# Mutating a nanobody against a flavobacterial arsenate reductase

The target was an arsenate reductase from Flavobacteriaceae, or possibly one domain of it. Its site comprised a strand running from E27 to D30, the loops on either side, neighbouring Y6 and S8, and a helix carrying K14, L17 and N18. The binder was a nanobody of 124 residues, numbered sequentially and not by an antibody scheme.

Target sequence: MRKVYYLSSCDTCKRILNDLQLPTDFELQDIKKIPISETDLDFLKSKVGNYEVLCNKRSQLYKSRNLKAQNLTENEYKQLILEHYTFLARPVIVVDEQVFVGNATKTIQVVKQYLGNV

Starting nanobody: DVQLVESGGGLVHPGGSLRLSCAASGRTFSIDAMGWFRQAPGKDREFVAAIYLDLDLTYYADSVQGRFTISRDNDKNSVYLQMNSLKPEDTAVYYCAAAEPSPRVNRAEDWDYWGRGTQVTVSS

Predicted structure:
Amino acid sequence: MRKVYYLSSCDTCKRILNDLQLPTDFELQDIKKIPISETDLDFLKSKVGNYEVLCNKRSQLYKSRNLKAQNLTENEYKQLILEHYTFLARPVIVVDEQVFVGNATKTIQVVKQYLGNV
Amino acid sequence: DVQLVESGGGLVHPGGSLRLSCAASGRTFSIDAMGWFRQAPGKDREFVAAIYLDLDLTYYADSVQGRFTISRDNDKNSVYLQMNSLKPEDTAVYYCAAAEPSPRVNRAEDWDYWGRGTQVTVSS
């Protein structure tokens, strides 16, 4: 599977995707228009190890609900991400069996190197 | 519920230029990508160019890279294909296509809506 979960209203996502110029066999899913499904989220979790890594803790809803002060369970992280698209960390880039999460420069550099080697 | 209408085709000499337009109407709010395919007589329909409307991210077939440019209007209901340095090999019916979320742009089967096509003929 070659796929990206992104947010079209996120300037950082737009810049990253334009910089990467992913191959034409990638599906690009705008999570505002089509939120991530439970099935897809469970696949991502199986590759990255836990739902917390997939959670965007910088979202306005995360802050306004005071979630940083709570000890959330894995199921609670899962339910947050399914509840609202802003709780998914972005972009999430799937290259076959490898999953890359977030917008950190080092992460994107690894993606570039990985696509260059495969 | 999405209709695509192409225009701008015609006859042109080699080395010339044409600009194709495609207007989308109807239920367009869910369209992520628009693009162009072409079909020459006796050949399969092939990918030409695509744009993800919200990203302005563009893709081109190798055969047209550097000669063709896809663009969109500000309201994201129309796309254009500027075709420069046209060759006889570019002769085809050009189809506008649109996809609801997540097309693999070079896969015709991933595109949900199609126009009726416009003829482009490049001949000396």

All structures and binding outcomes here were computed, and none came from an experiment. Each trial mutated the best design so far, called the reference, and was compared with it.

## CDR2 and CDR3 beside the target strand

Trial 1 combined D54Y and L57D, and versus the reference this variant was predicted to be a much weaker binder. The nanobody's D54 had formed a salt bridge with target K33, and its L57 had rested against target N18. The variant could not be placed reliably, so the cost could not be assigned to the lost bridge, the bulky ring or the new charge at 57.

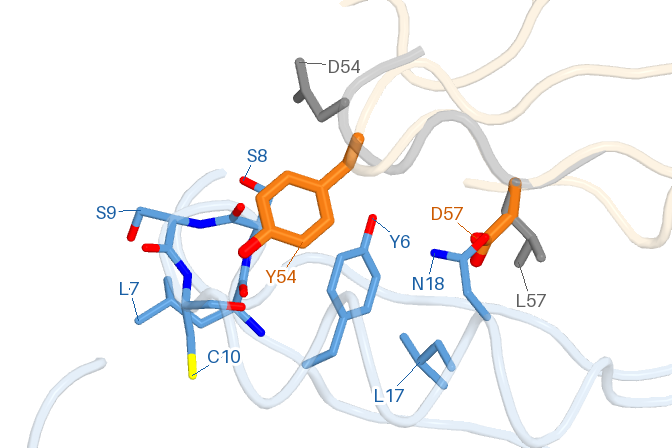
D54Y and L57D laid onto the earlier pose near target S8, L17 and N18, with old side chains gray, new ones orange and target residues blue. These views use one predicted model apiece and draw its polar contacts as dashes; only those that persist from model to model count as bonds in the text.

After Y52F and P103V in trial 2, the nanobody was predicted to bind tighter. Its F52 lay against target L28 as the tyrosine had, so that contact needed no hydroxyl. Proline 103 had only grazed target F26 and E27, whereas valine made a backbone hydrogen bond with target L28. Closer pairing with the strand may have helped, although the mutations were not separated here. Both were carried forward.

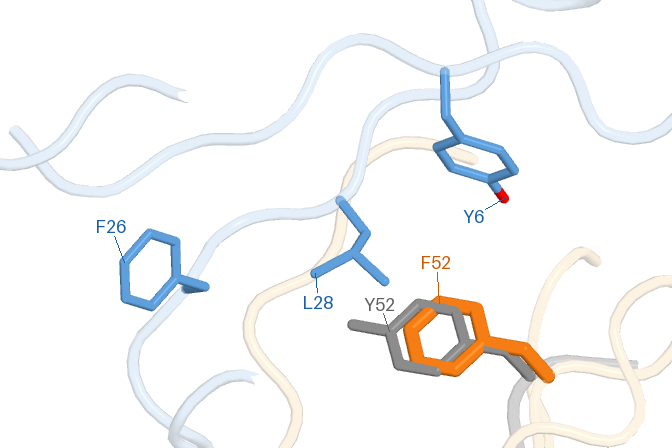
Y52F beside target Y6, F26 and L28.

In trial 3, S102N with R104H was predicted to weaken binding greatly. The nanobody's S102 had hydrogen-bonded to target E27 and touched Q29, while its R104 had lain against target F26 and E27. No dependable pose emerged. A larger residue at 102 or a shorter, mostly neutral one at 104 could each have disturbed the fit.

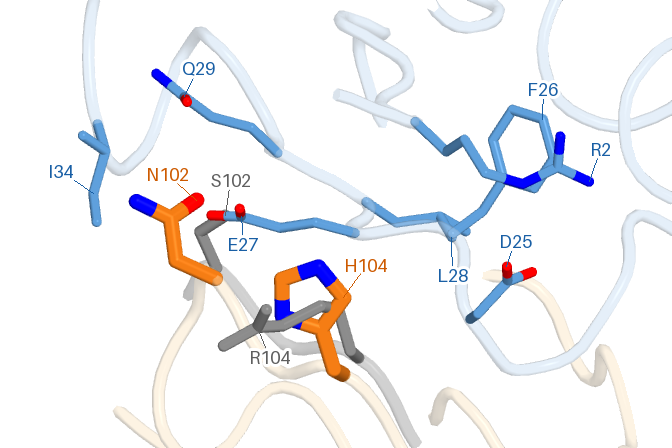
S102N and R104H near target F26, E27 and Q29.

## The flanks of the strand

Trial 4 introduced D32Q and V105L, giving what was modelled as a far weaker binder than the reference. Glutamine 32 kept a hydrogen bond to target Y6 and added one to the L28 backbone, but lost the aspartate's salt bridge with K33. Leucine 105 still touched target T24 and gained a backbone bond there, while the nanobody's Y59 and N106 each gave up a hydrogen bond. The missing charge pair was one plausible cause.

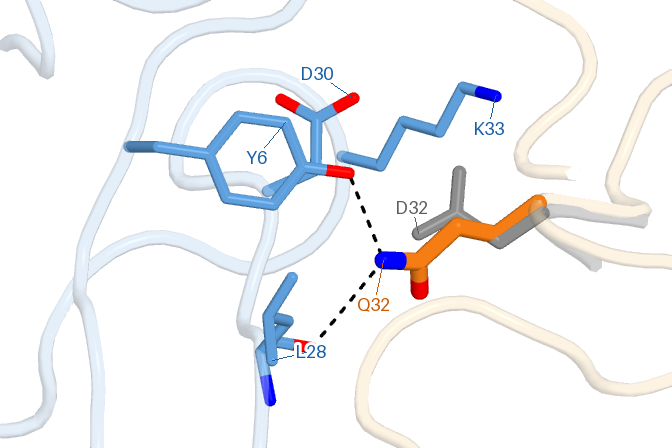
D32Q among target Y6, L28, D30 and K33.

After Y59I and N106G in trial 5, the nanobody was expected to bind about as before, and the reference stayed. Isoleucine 59 lost the tyrosine's hydrogen bond to the target L22 backbone and hardly reached T24. Glycine 106 replaced the asparagine's contacts with a backbone bond to target T24, and the nanobody's F47 also settled against that threonine. These gains may have offset the losses.

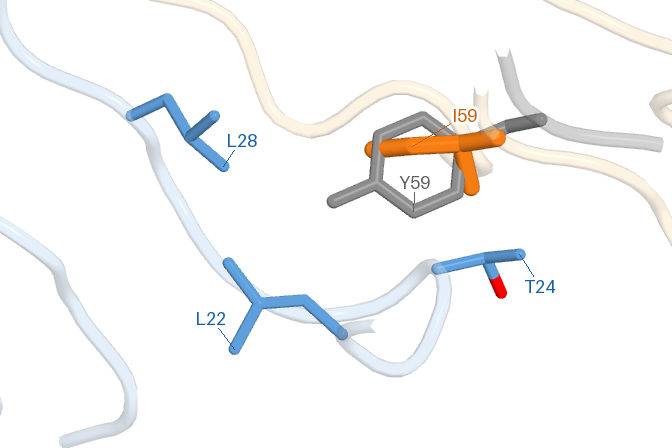
Y59I near target L22, T24 and L28.

Trial 6, D56L with Y59V, sharply weakened predicted binding. Position 56 only brushed target N18 with either side chain. Valine 59 kept contact with target T24 but lost the bond to the L22 backbone, and the nanobody's D54 and L57 lost contacts with the target's helix residues K14 and L17. Because trial 5 had tolerated losing the tyrosine, the missing L22 bond alone was an unlikely explanation.

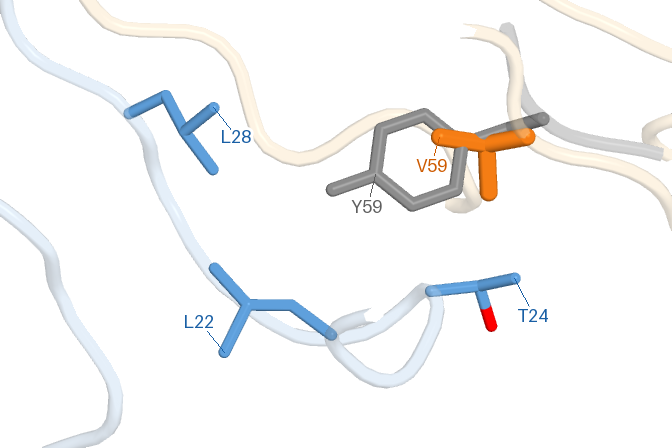
Y59V near target L22, T24 and L28.

## Charges and backbone pairing in CDR2 and CDR3

Trial 7 made R104D alone, and the variant was computed to be a far weaker binder than the reference. The arginine had stretched along target F26 and E27, whereas the aspartate variant had no trustworthy pose. A short, negative side chain presumably lost that packing and was repelled by the target's acidic D25 and E27.

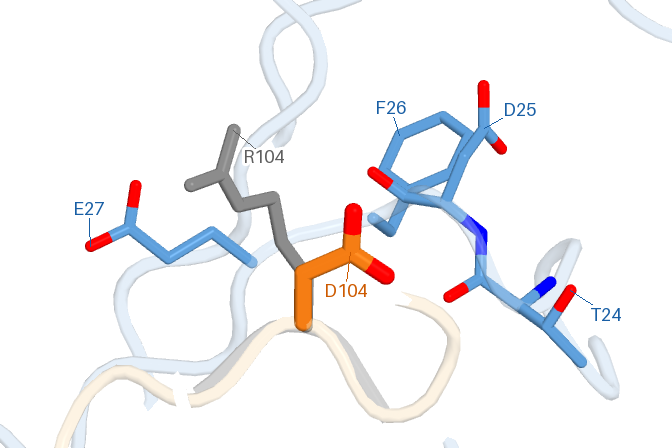
R104D laid onto the earlier pose beside target D25, F26 and E27.

After D54E and D110S in trial 8, the nanobody was predicted to bind more tightly. Glutamate 54 touched target S8 and kept a backbone bond to K14. It gave up the salt bridge with target K33 but also escaped the like charge of D30. Position 110 had no lasting target contact in either form, while the nanobody's R104 gained a salt bridge with target E27 and a bond to the D25 backbone. Reduced repulsion may have contributed, though neither mutation was isolated. Both entered the reference.

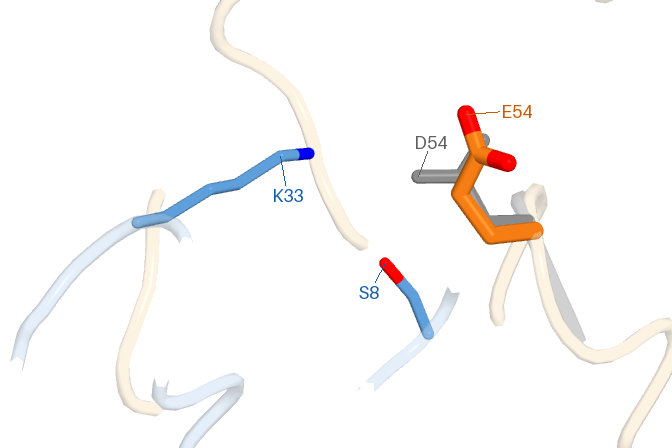
D54E with target S8 and K33.

In trial 9, the reversion V103P weakened predicted binding. Proline retained a backbone bond with target L28, but the neighbouring nanobody residue S102 lost its own bond to that backbone. The rigid ring may have shifted the loop's alignment with the strand. This supported a role for the valine in the gain of trial 2.

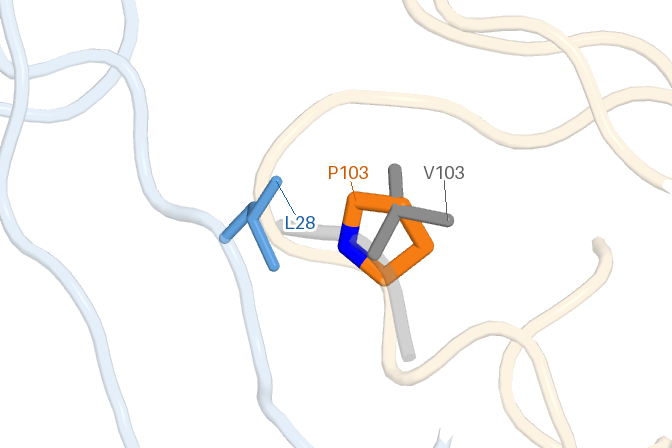
V103P beside target L28.

Trial 10 tested E54Q, modelled as an equally good binder, and the reference was kept. Glutamine still rested on target S8, although the backbone bond to K14 disappeared. Position 54 therefore seemed not to need a negative charge once it had a side chain of this length.

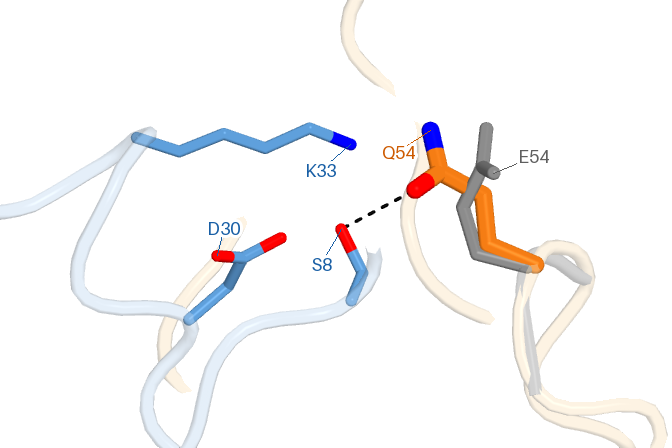
E54Q near target S8, D30 and K33.

## CDR1 and CDR3 around target Q29 to I34

After D32E and S102G in trial 11, the nanobody was expected to bind much more loosely. Glutamate 32 reached target Y6 and the D30 backbone but lost the K33 salt bridge, while staying near the negative charge of D30. Glycine 102 bonded to the target L28 backbone but lacked the serine's contacts with E27 and Q29. Either loss could have mattered, and keeping the charge at 32 had not preserved its pairing.

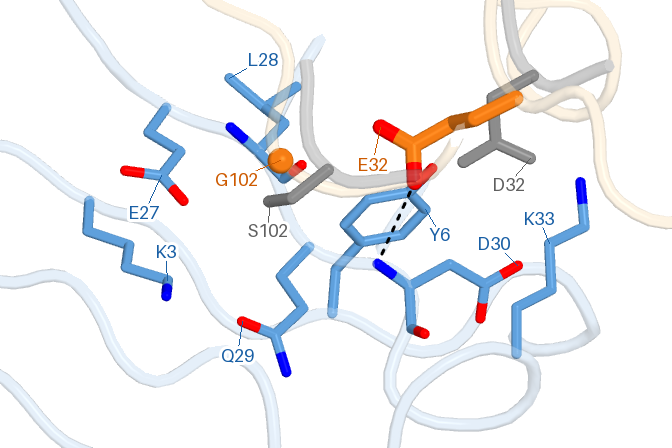
D32E and S102G near target Y6, E27, Q29, D30 and K33.

Trial 12 paired F29Q with S102L and was predicted to weaken binding. The nanobody's F29 had only skimmed target K33, and glutamine there made no persistent contact. Leucine 102 lost the serine's hydrogen bonds to target E27 and L28, and the nanobody's R104 lost its hold on target D25 and F26. A greasy side chain seemed ill suited to the polar spot at 102, though the CDR1 mutation may have shared the cost.

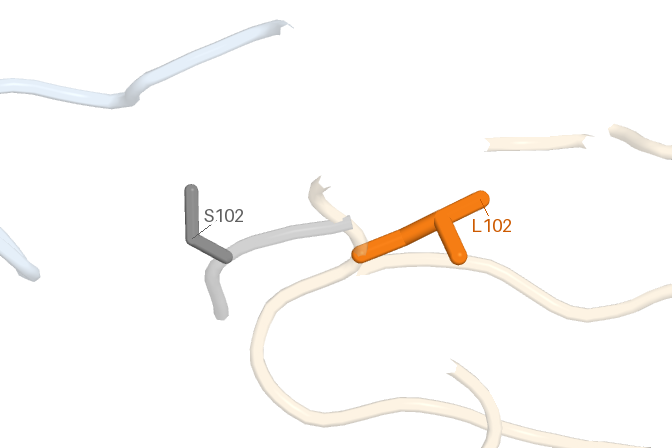
S102L, with the earlier binder laid onto the new pose and no target residue near enough to draw.

Trial 13 made P101G, and versus the reference this was predicted to be the stronger binder. Proline had leaned on target K33 and I34, whereas glycine formed a backbone hydrogen bond with target D30. Glycine has the amide hydrogen and flexibility that proline lacks, which may have extended the pairing along the strand. The nanobody's S30 also gained a backbone bond to target K33, and its D56 a salt bridge with K14. The mutation was carried forward.

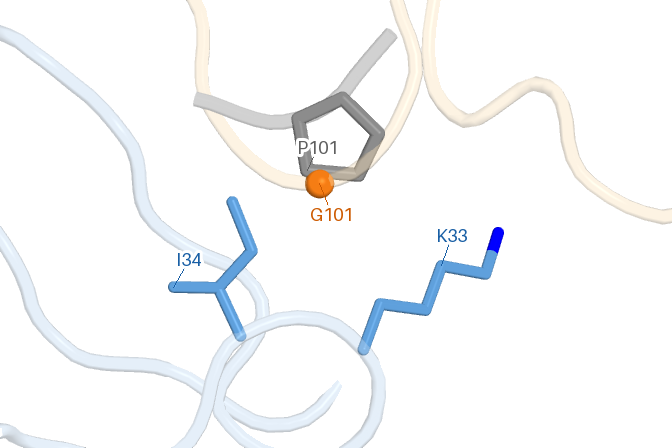
P101G beside target K33 and I34.

## The helix face and the middle of the strand

After L55I in trial 14, the nanobody was predicted to bind much as before, so leucine was retained. Isoleucine kept the packing against target Y6 and K14 and the backbone bond to N18, and also touched S8. This patch appeared to accept either aliphatic shape.

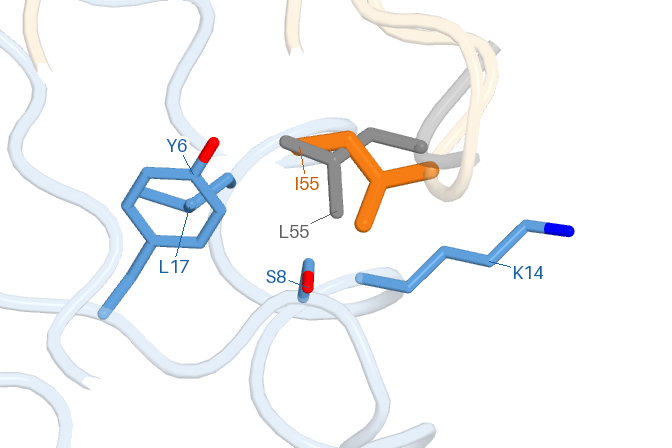
L55I among target Y6, S8, K14 and L17.

In trial 15, D32Q with L55W greatly weakened predicted binding. Glutamine 32 again bonded to target Y6 and L28 while losing the K33 salt bridge, although the nanobody's E54 now paired with that lysine. Tryptophan 55 extended the packing to target L17, but the bridge between nanobody D56 and target K14 vanished. The result echoed trial 4, without excluding crowding by the large ring.

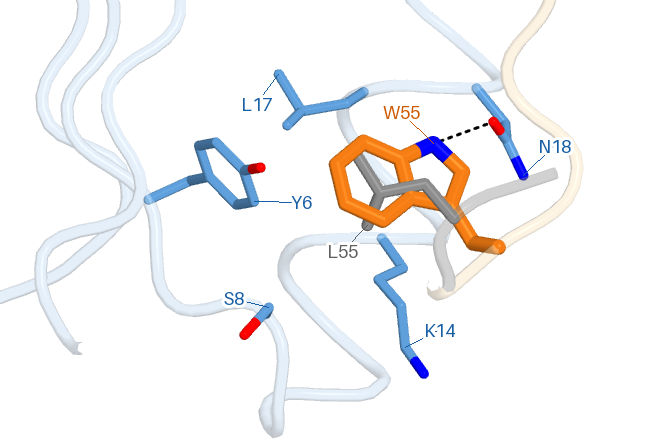
L55W among target Y6, K14, L17 and N18.

Trial 16 combined S102K and V103H, and the variant was computed to be a far weaker binder than the reference. Lysine 102 touched target Q29 and I34, but lost the serine's hydrogen bonds and approached the like charge of target K3. Histidine 103 kept the backbone bond with target L28, while the nanobody's R104 lost its salt bridge with E27. Repulsion and added bulk may both have disturbed the loop.

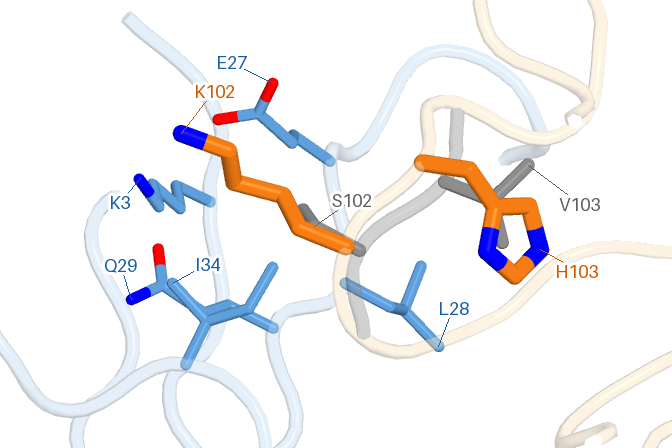
S102K and V103H near target K3, E27, L28 and Q29.

After V103F in trial 17, the nanobody was predicted to bind more loosely. Phenylalanine kept the backbone bond with target L28 and added no packing. The nanobody's V105 and N106 gained backbone bonds with target T24, while its Y59 lost the bond to L22. These exchanges did not clearly explain the decline.

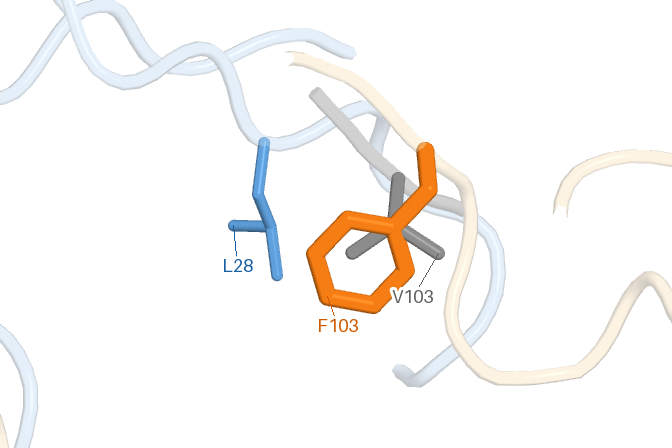
V103F beside target L28.

## The interface as a whole

The best design was the one from trial 13, carrying Y52F, D54E, P101G, P103V and D110S. It was predicted to bind far better than the starting nanobody, with a confidently modelled interface.

Final nanobody: DVQLVESGGGLVHPGGSLRLSCAASGRTFSIDAMGWFRQAPGKDREFVAAIFLELDLTYYADSVQGRFTISRDNDKNSVYLQMNSLKPEDTAVYYCAAAEGSVRVNRAESWDYWGRGTQVTVSS

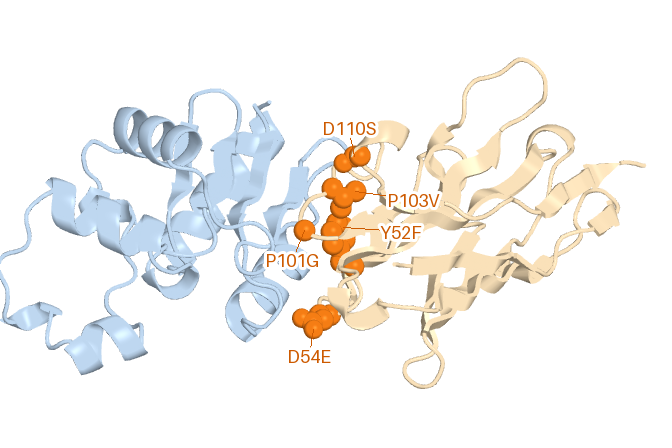
The final complex, with the target pale blue, the nanobody pale orange and side chains that differ from the start as orange spheres.

The predictions favored a CDR3 that paired its backbone with the target strand: glycine at 101 against target D30, and valine at 103, a natural strand former, against target L28. Between them they favored a small serine at 102, bonded to target E27 and L28, and just beyond, a long, positive arginine at 104 beside target D25, F26 and E27. In CDR1 they favored aspartate at 32, paired with target K33. The evidence for 32 and 102 came only from double mutants.

In CDR2 the models favored phenylalanine at 52 on target L28, glutamate or glutamine at 54 by S8, and leucine or isoleucine at 55 against Y6 and K14. The nanobody's D56 and L57 completed the helix contacts. Its Y59, V105 and N106 covered target T24, where there appeared to be some latitude.

The clearest things to avoid, according to the predictions for single mutations, were proline at 101 or 103, phenylalanine at 103 and aspartate at 104. Less certainly, the predictions also argued against replacing the serine at 102 or lengthening the side chain at 32, even when that brought new hydrogen bonds.